A helical minibinder against the toxin CcdB

The starting design is an 85-residue minibinder that lays its second and third helices against CcdB, a bacterial toxin that poisons DNA gyrase. All structures here, and the effect of every edit, are inferred from computational predictions rather than measured.

Target sequence: MAKYDVYYAKADKTLLVDCQADILELLDTRVVVPLLPVADAPKPARHLNPLIELGGESYVMATQFLASISVRDLGDKIATLSDRNDDVNRALDTLITGF

Starting design: SRLFREIKEGAEELSRELREALRNNEATEELVRRARAKLFWLKEKYGEFYFGGGAKYKELVRELMDLISEAWELYFEVVERVRRN

On the binder's second helix, Arg36 and Phe40 meet the target's C-terminal helix, while Lys43, Tyr46 and Phe51 follow the target's Gln64, Phe65 and Ala67. From the third helix, Met65, Ile68, Trp72 and Phe76 cover a largely nonpolar target surface that includes Pro42, Phe65, Leu48 and Leu95.

The first design is K43L+D66V+E73Q. Binder Lys43 rests against target Gln64, while Asp66 and Glu73 only graze the target loop from Pro42 to Ala45. The result is a far poorer predicted binder. The model finds no reliable placement for it, and the loss cannot be assigned to any one edit.

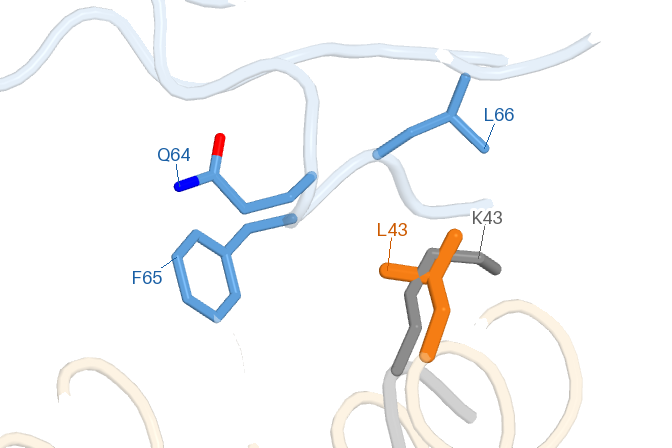
K43L is shown near target Gln64, Phe65 and Leu66, with the old side chain gray, the new one orange and target residues blue. Here and below, any dashes link polar atoms that lie close in one sampled model; some don't hold up in repeat predictions, and the text doesn't count them.

S69M replaces a small third-helix residue that touches target Pro42 and hydrogen-bonds to Gln64. The calculation strongly disfavors it and yields no dependable complex. Methionine probably needs more room than this site offers, and it lacks the serine's hydroxyl.

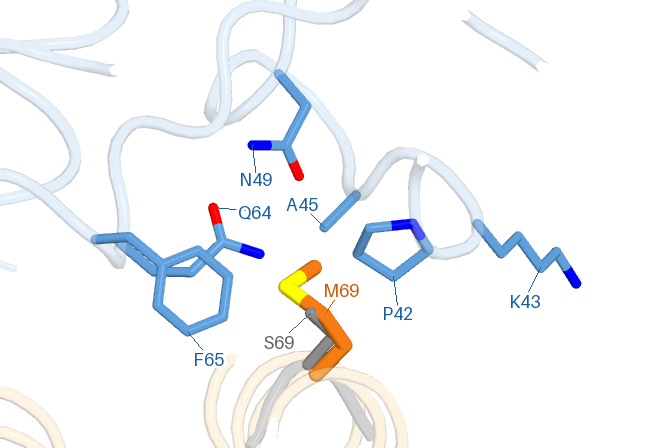
S69M is laid onto the earlier design's pose, near target Pro42, Gln64 and Phe65.

Further along that helix, F76H alters the ring lying against target Leu48, Thr94 and Phe99. This design is much less likely to bind, by the model. Its docking is uncertain, but a smaller, more polar ring plausibly suits this greasy patch poorly.

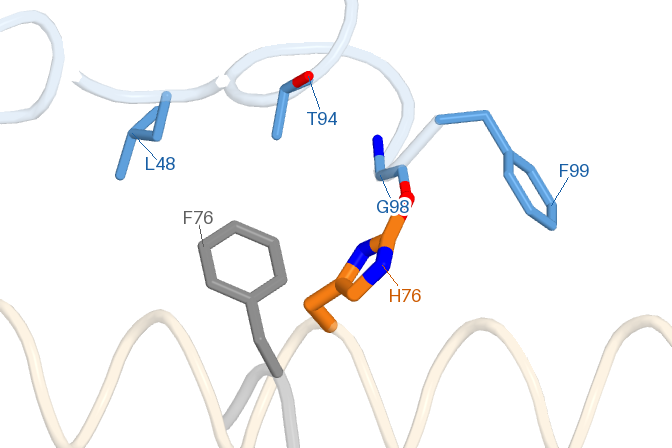
F76H is shown with target Leu48, Thr94 and Phe99.

A55K changes a binder loop alanine that just brushes target Asp12. It comes out behind in the prediction, with no settled binding mode. The nearby acid might seem a partner for lysine, and the contacts do not explain the loss.

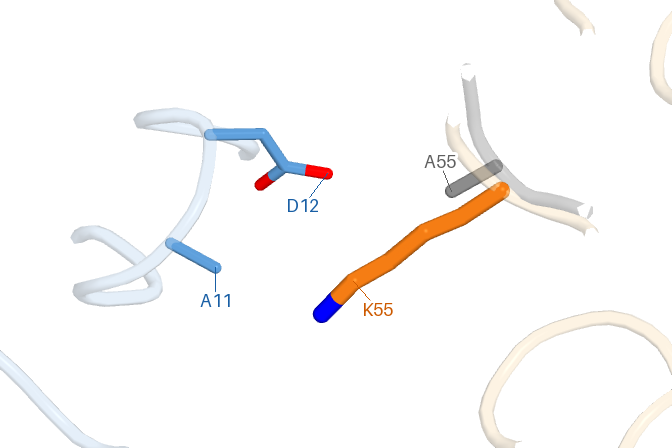
A55K is shown beside target Ala11 and Asp12.

Y46V exchanges the second-helix tyrosine that leans on target Phe65. The edit is predicted to diminish binding, and the binder's position becomes unclear. Valine may be too short to reach the target ring, and its branched shape is less suited to a helix.

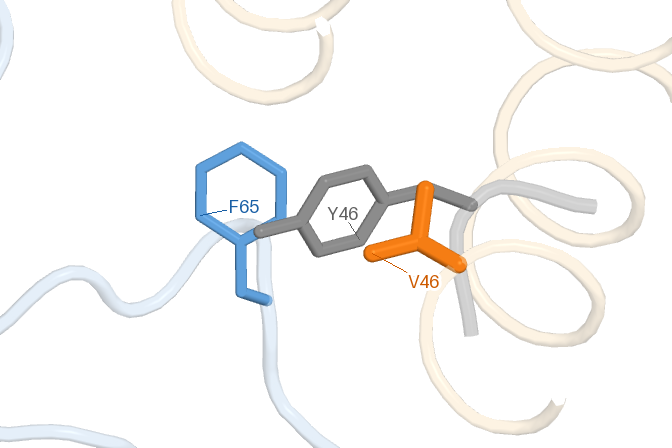
Y46V is shown opposite target Phe65.

R19K falls on the first helix, where the arginine has no lasting contact with CcdB. Predicted binding is about the same. Lysine also stays clear of the target and keeps the charge, so the starting sequence remains the working design.

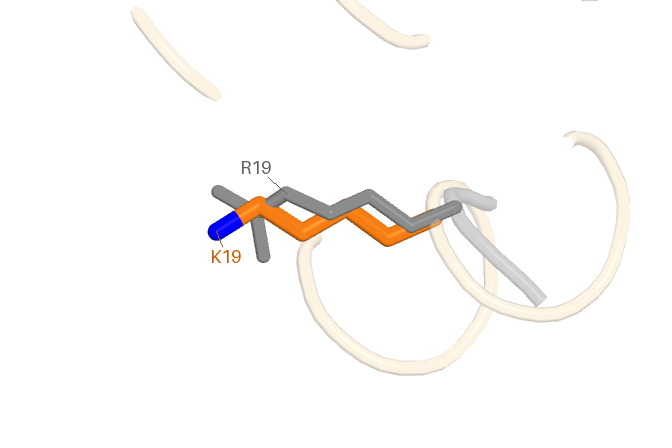
R19K is shown with no target residue close enough to draw.

R36H replaces an arginine that hydrogen-bonds to the backbone of target Leu95 and Ile96 and touches Thr97. It is favored by the calculation and becomes the working design. Histidine keeps those bonds and rests on Ile96. Binder Phe40 also gains target Ile96, binder Tyr75 bonds to the target's Gly98 backbone, and binder Phe76 reaches target Ala45. A shorter hydrogen-bond donor may let the helices settle closer.

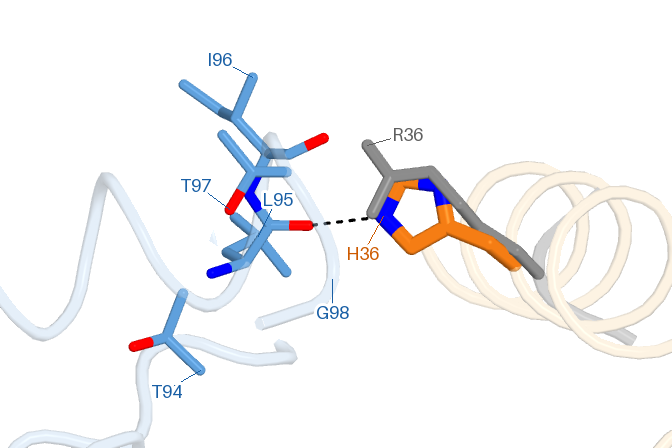
R36H is shown along target residues Thr94 to Gly98.

M65F puts a ring in place of the third-helix methionine lying against target Pro42 and Phe65. It comes out far behind the working design in the prediction. No trustworthy arrangement emerges, perhaps because a rigid ring cannot follow a contour that flexible methionine can.

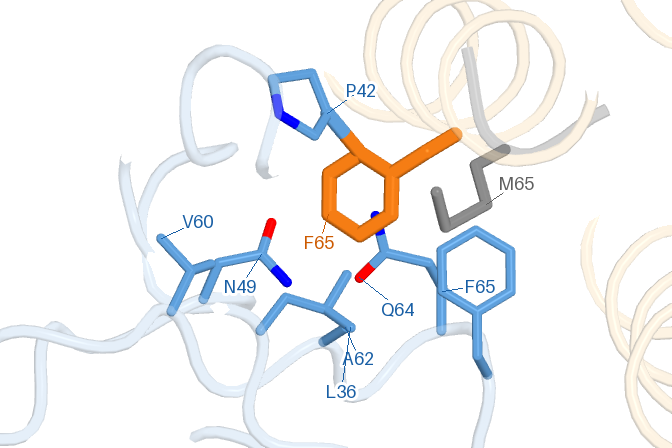
M65F is shown among target Leu36, Pro42 and Phe65.

F76Y adds a hydroxyl to the ring that now contacts target Ala45, Arg46, Leu48 and Thr94. This is a poorer predicted binder. Tyrosine keeps Leu48 and Thr94 and bonds to the Thr94 backbone, but loses Ala45 and Arg46. As with histidine here, added polarity seems a poor trade for nonpolar packing.

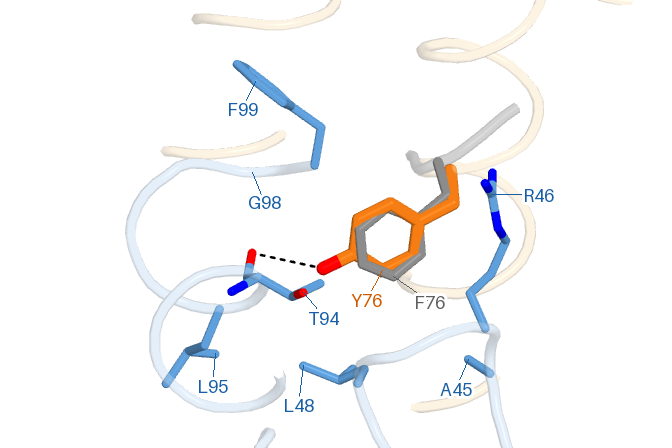
F76Y is shown with target Ala45, Arg46, Leu48 and Thr94.

F51W enlarges the second-helix ring that sits on target Ala67. The edit is predicted to boost binding greatly and is carried forward. Tryptophan lies against target Ala9, Leu16 and Ile69, which suggests that its broader face covers a hydrophobic patch on the strands that phenylalanine could not span.

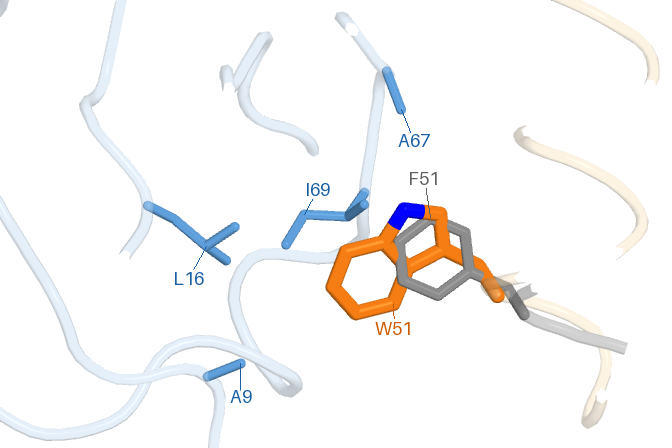
F51W is shown with target Ala9, Leu16, Ala67 and Ile69.

M65W brings the same large side chain to the methionine site beside target Pro42 and Phe65. The design is far less likely to bind, by the model, which cannot place it with confidence. Both aromatic replacements fare badly here, so space is probably limited.

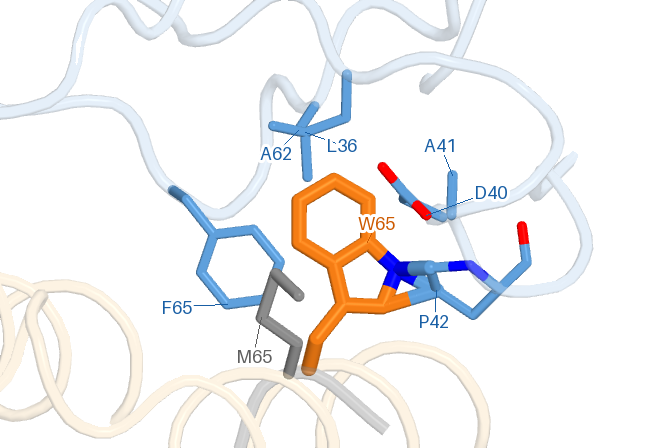
M65W is shown near target Leu36, Pro42 and Phe65.

F40M swaps out the second-helix ring touching target Leu95 and Ile96. It comes out ahead in the prediction and joins the working design. Methionine keeps only Leu95, and binder Glu80 loses its salt bridge to target Arg46. A flexible chain may fit more easily, though the contacts do not account for the gain.

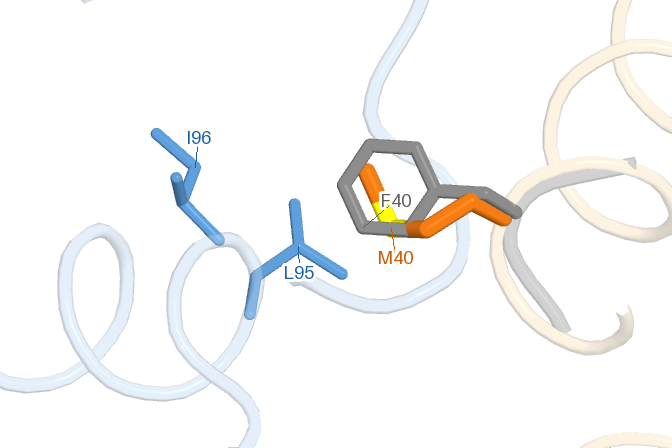
F40M is shown against target Leu95 and Ile96.

D66E+Y75H+E77D alters the third helix, where Asp66 and Glu77 skim target Pro42 and Arg46, respectively, and Tyr75 touches and hydrogen-bonds to target Gly98. The design is a better predicted binder, and all three edits are kept. Glu66 rests on target Pro42 and bonds to the target's Lys43 backbone, His75 retains the Gly98 bond, and Asp77 forms a salt bridge with Arg46. Binder Val32, His36 and Arg62 also gain contacts with target Phe99, Gly98 and Ala41, respectively. A better polar fit along the rim is plausible, but no single edit can be credited.

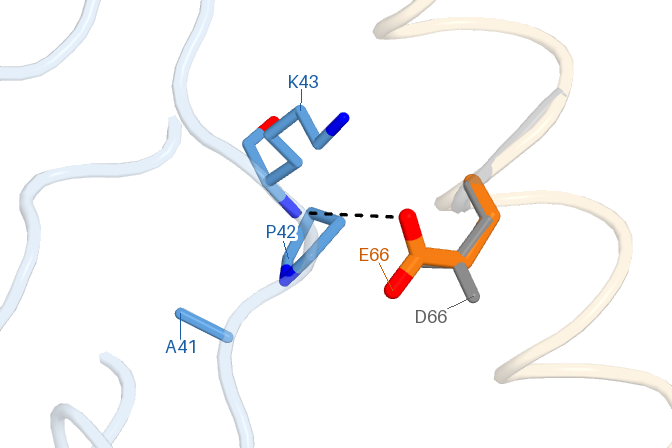
D66E is shown beside target Ala41, Pro42 and Lys43.

Y46H returns to the tyrosine against target Phe65. The prediction is essentially level, and the edit is not kept. Histidine still meets Phe65; given the valine result, a flat ring seems to matter more than which ring it is.

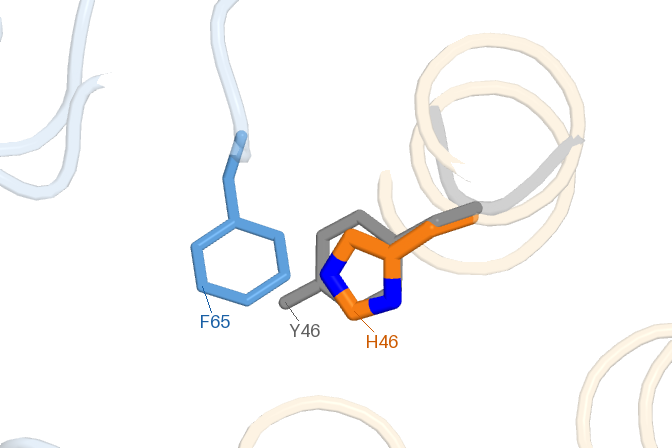
Y46H is shown next to target Phe65.

In E6A+K43M+S69T, binder Glu6 lies away from the interface, Lys43 runs along target Gln64, Leu66 and Leu95, and Ser69 meets target Pro42 and Gln64. The combination is heavily disfavored by the calculation. Met43 adds target Phe65, Thr69 keeps the serine's contacts, and binder Tyr50 gains a bond to target Thr14. However, binder Glu66 lets go of target Pro42 and Lys43, and binder Glu73 no longer presses on target Arg46. This design alone cannot show which edit is responsible.

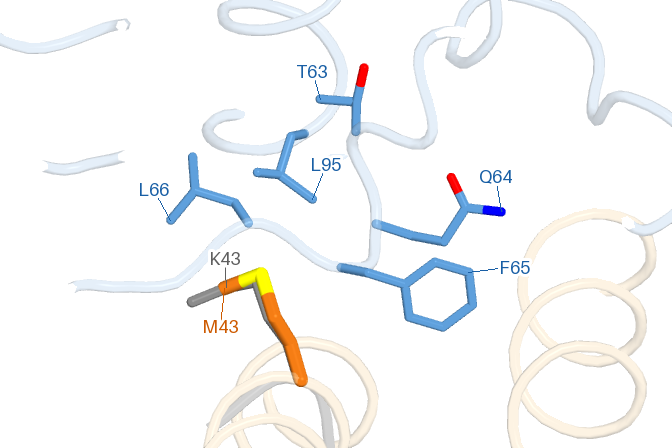
K43M is shown with target Gln64, Phe65, Leu66 and Leu95.

H36R restores the original arginine where histidine now bonds to the backbone of target Leu95, Ile96 and Gly98. It is predicted to diminish binding sharply. Arginine holds Leu95 and Ile96 but loses Gly98, as does binder His75. Binder Val32 and Lys43 also part from target Phe99 and Leu66. This supports the idea that compact histidine lets neighboring residues close in.

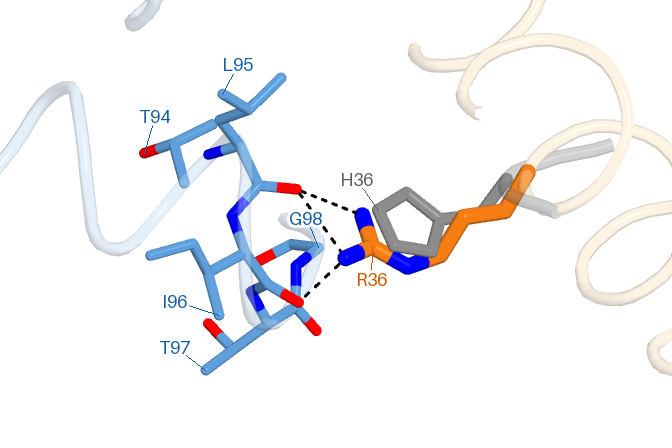
H36R is shown along target residues Thr94 to Gly98.

S69T alone adds a methyl group to the serine by target Pro42 and Gln64. The design is about as likely to bind, by the model, and serine stays. Threonine keeps both contacts, and binder Tyr50, Glu66 and Glu73 change just as they do in E6A+K43M+S69T. Those shifts therefore seem not to explain that design's loss. Suspicion falls on K43M at the interface, although E6A or a combined effect is not excluded.

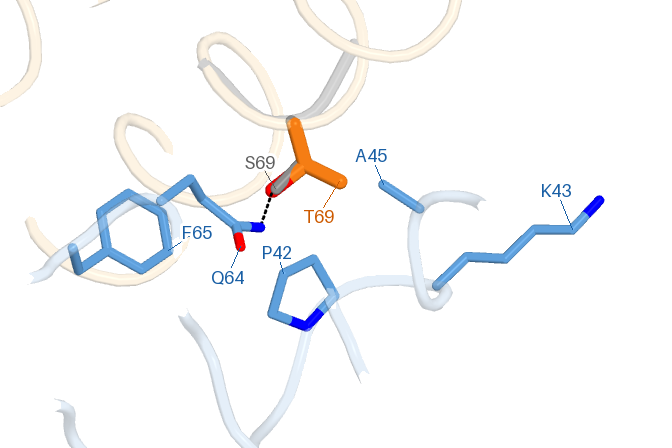
S69T is shown near target Pro42, Gln64 and Phe65.

The best design overall carries R36H+F40M+F51W+D66E+Y75H+E77D. It is a far better predicted binder than the start, with a confidently modelled interface.

Final sequence: SRLFREIKEGAEELSRELREALRNNEATEELVRRAHAKLMWLKEKYGEFYWGGGAKYKELVRELMELISEAWELHFDVVERVRRN

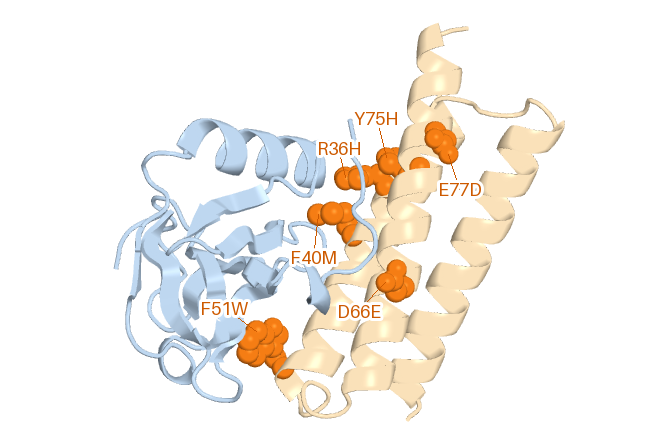
The whole final complex is shown with the target pale blue, the binder pale orange and side chains that differ from the start as orange spheres.

Against CcdB, the predictions favor a nonpolar core with side chains sized to each site. On the binder, that means tryptophan at 51 for the target's strands, phenylalanine at 76 by target Leu48, methionine at 40 and 65, a ring at 46, and small serine or threonine at 69. Binder Ile68 and Trp72 also sit in this core but are untested. Around it, the predictions favor histidine at 36 for the target's C-terminal backbone and, as a group, Glu66, His75 and Asp77, with the binder's acids gathered around target Arg46. They disfavor aromatic bulk at 65, a long chain at 69, polar rings at 76, valine at 46, lysine at 55 and arginine at 36. Binder Lys43 is best left in place, since both designs that replace it fall far behind in the prediction, though neither isolates it.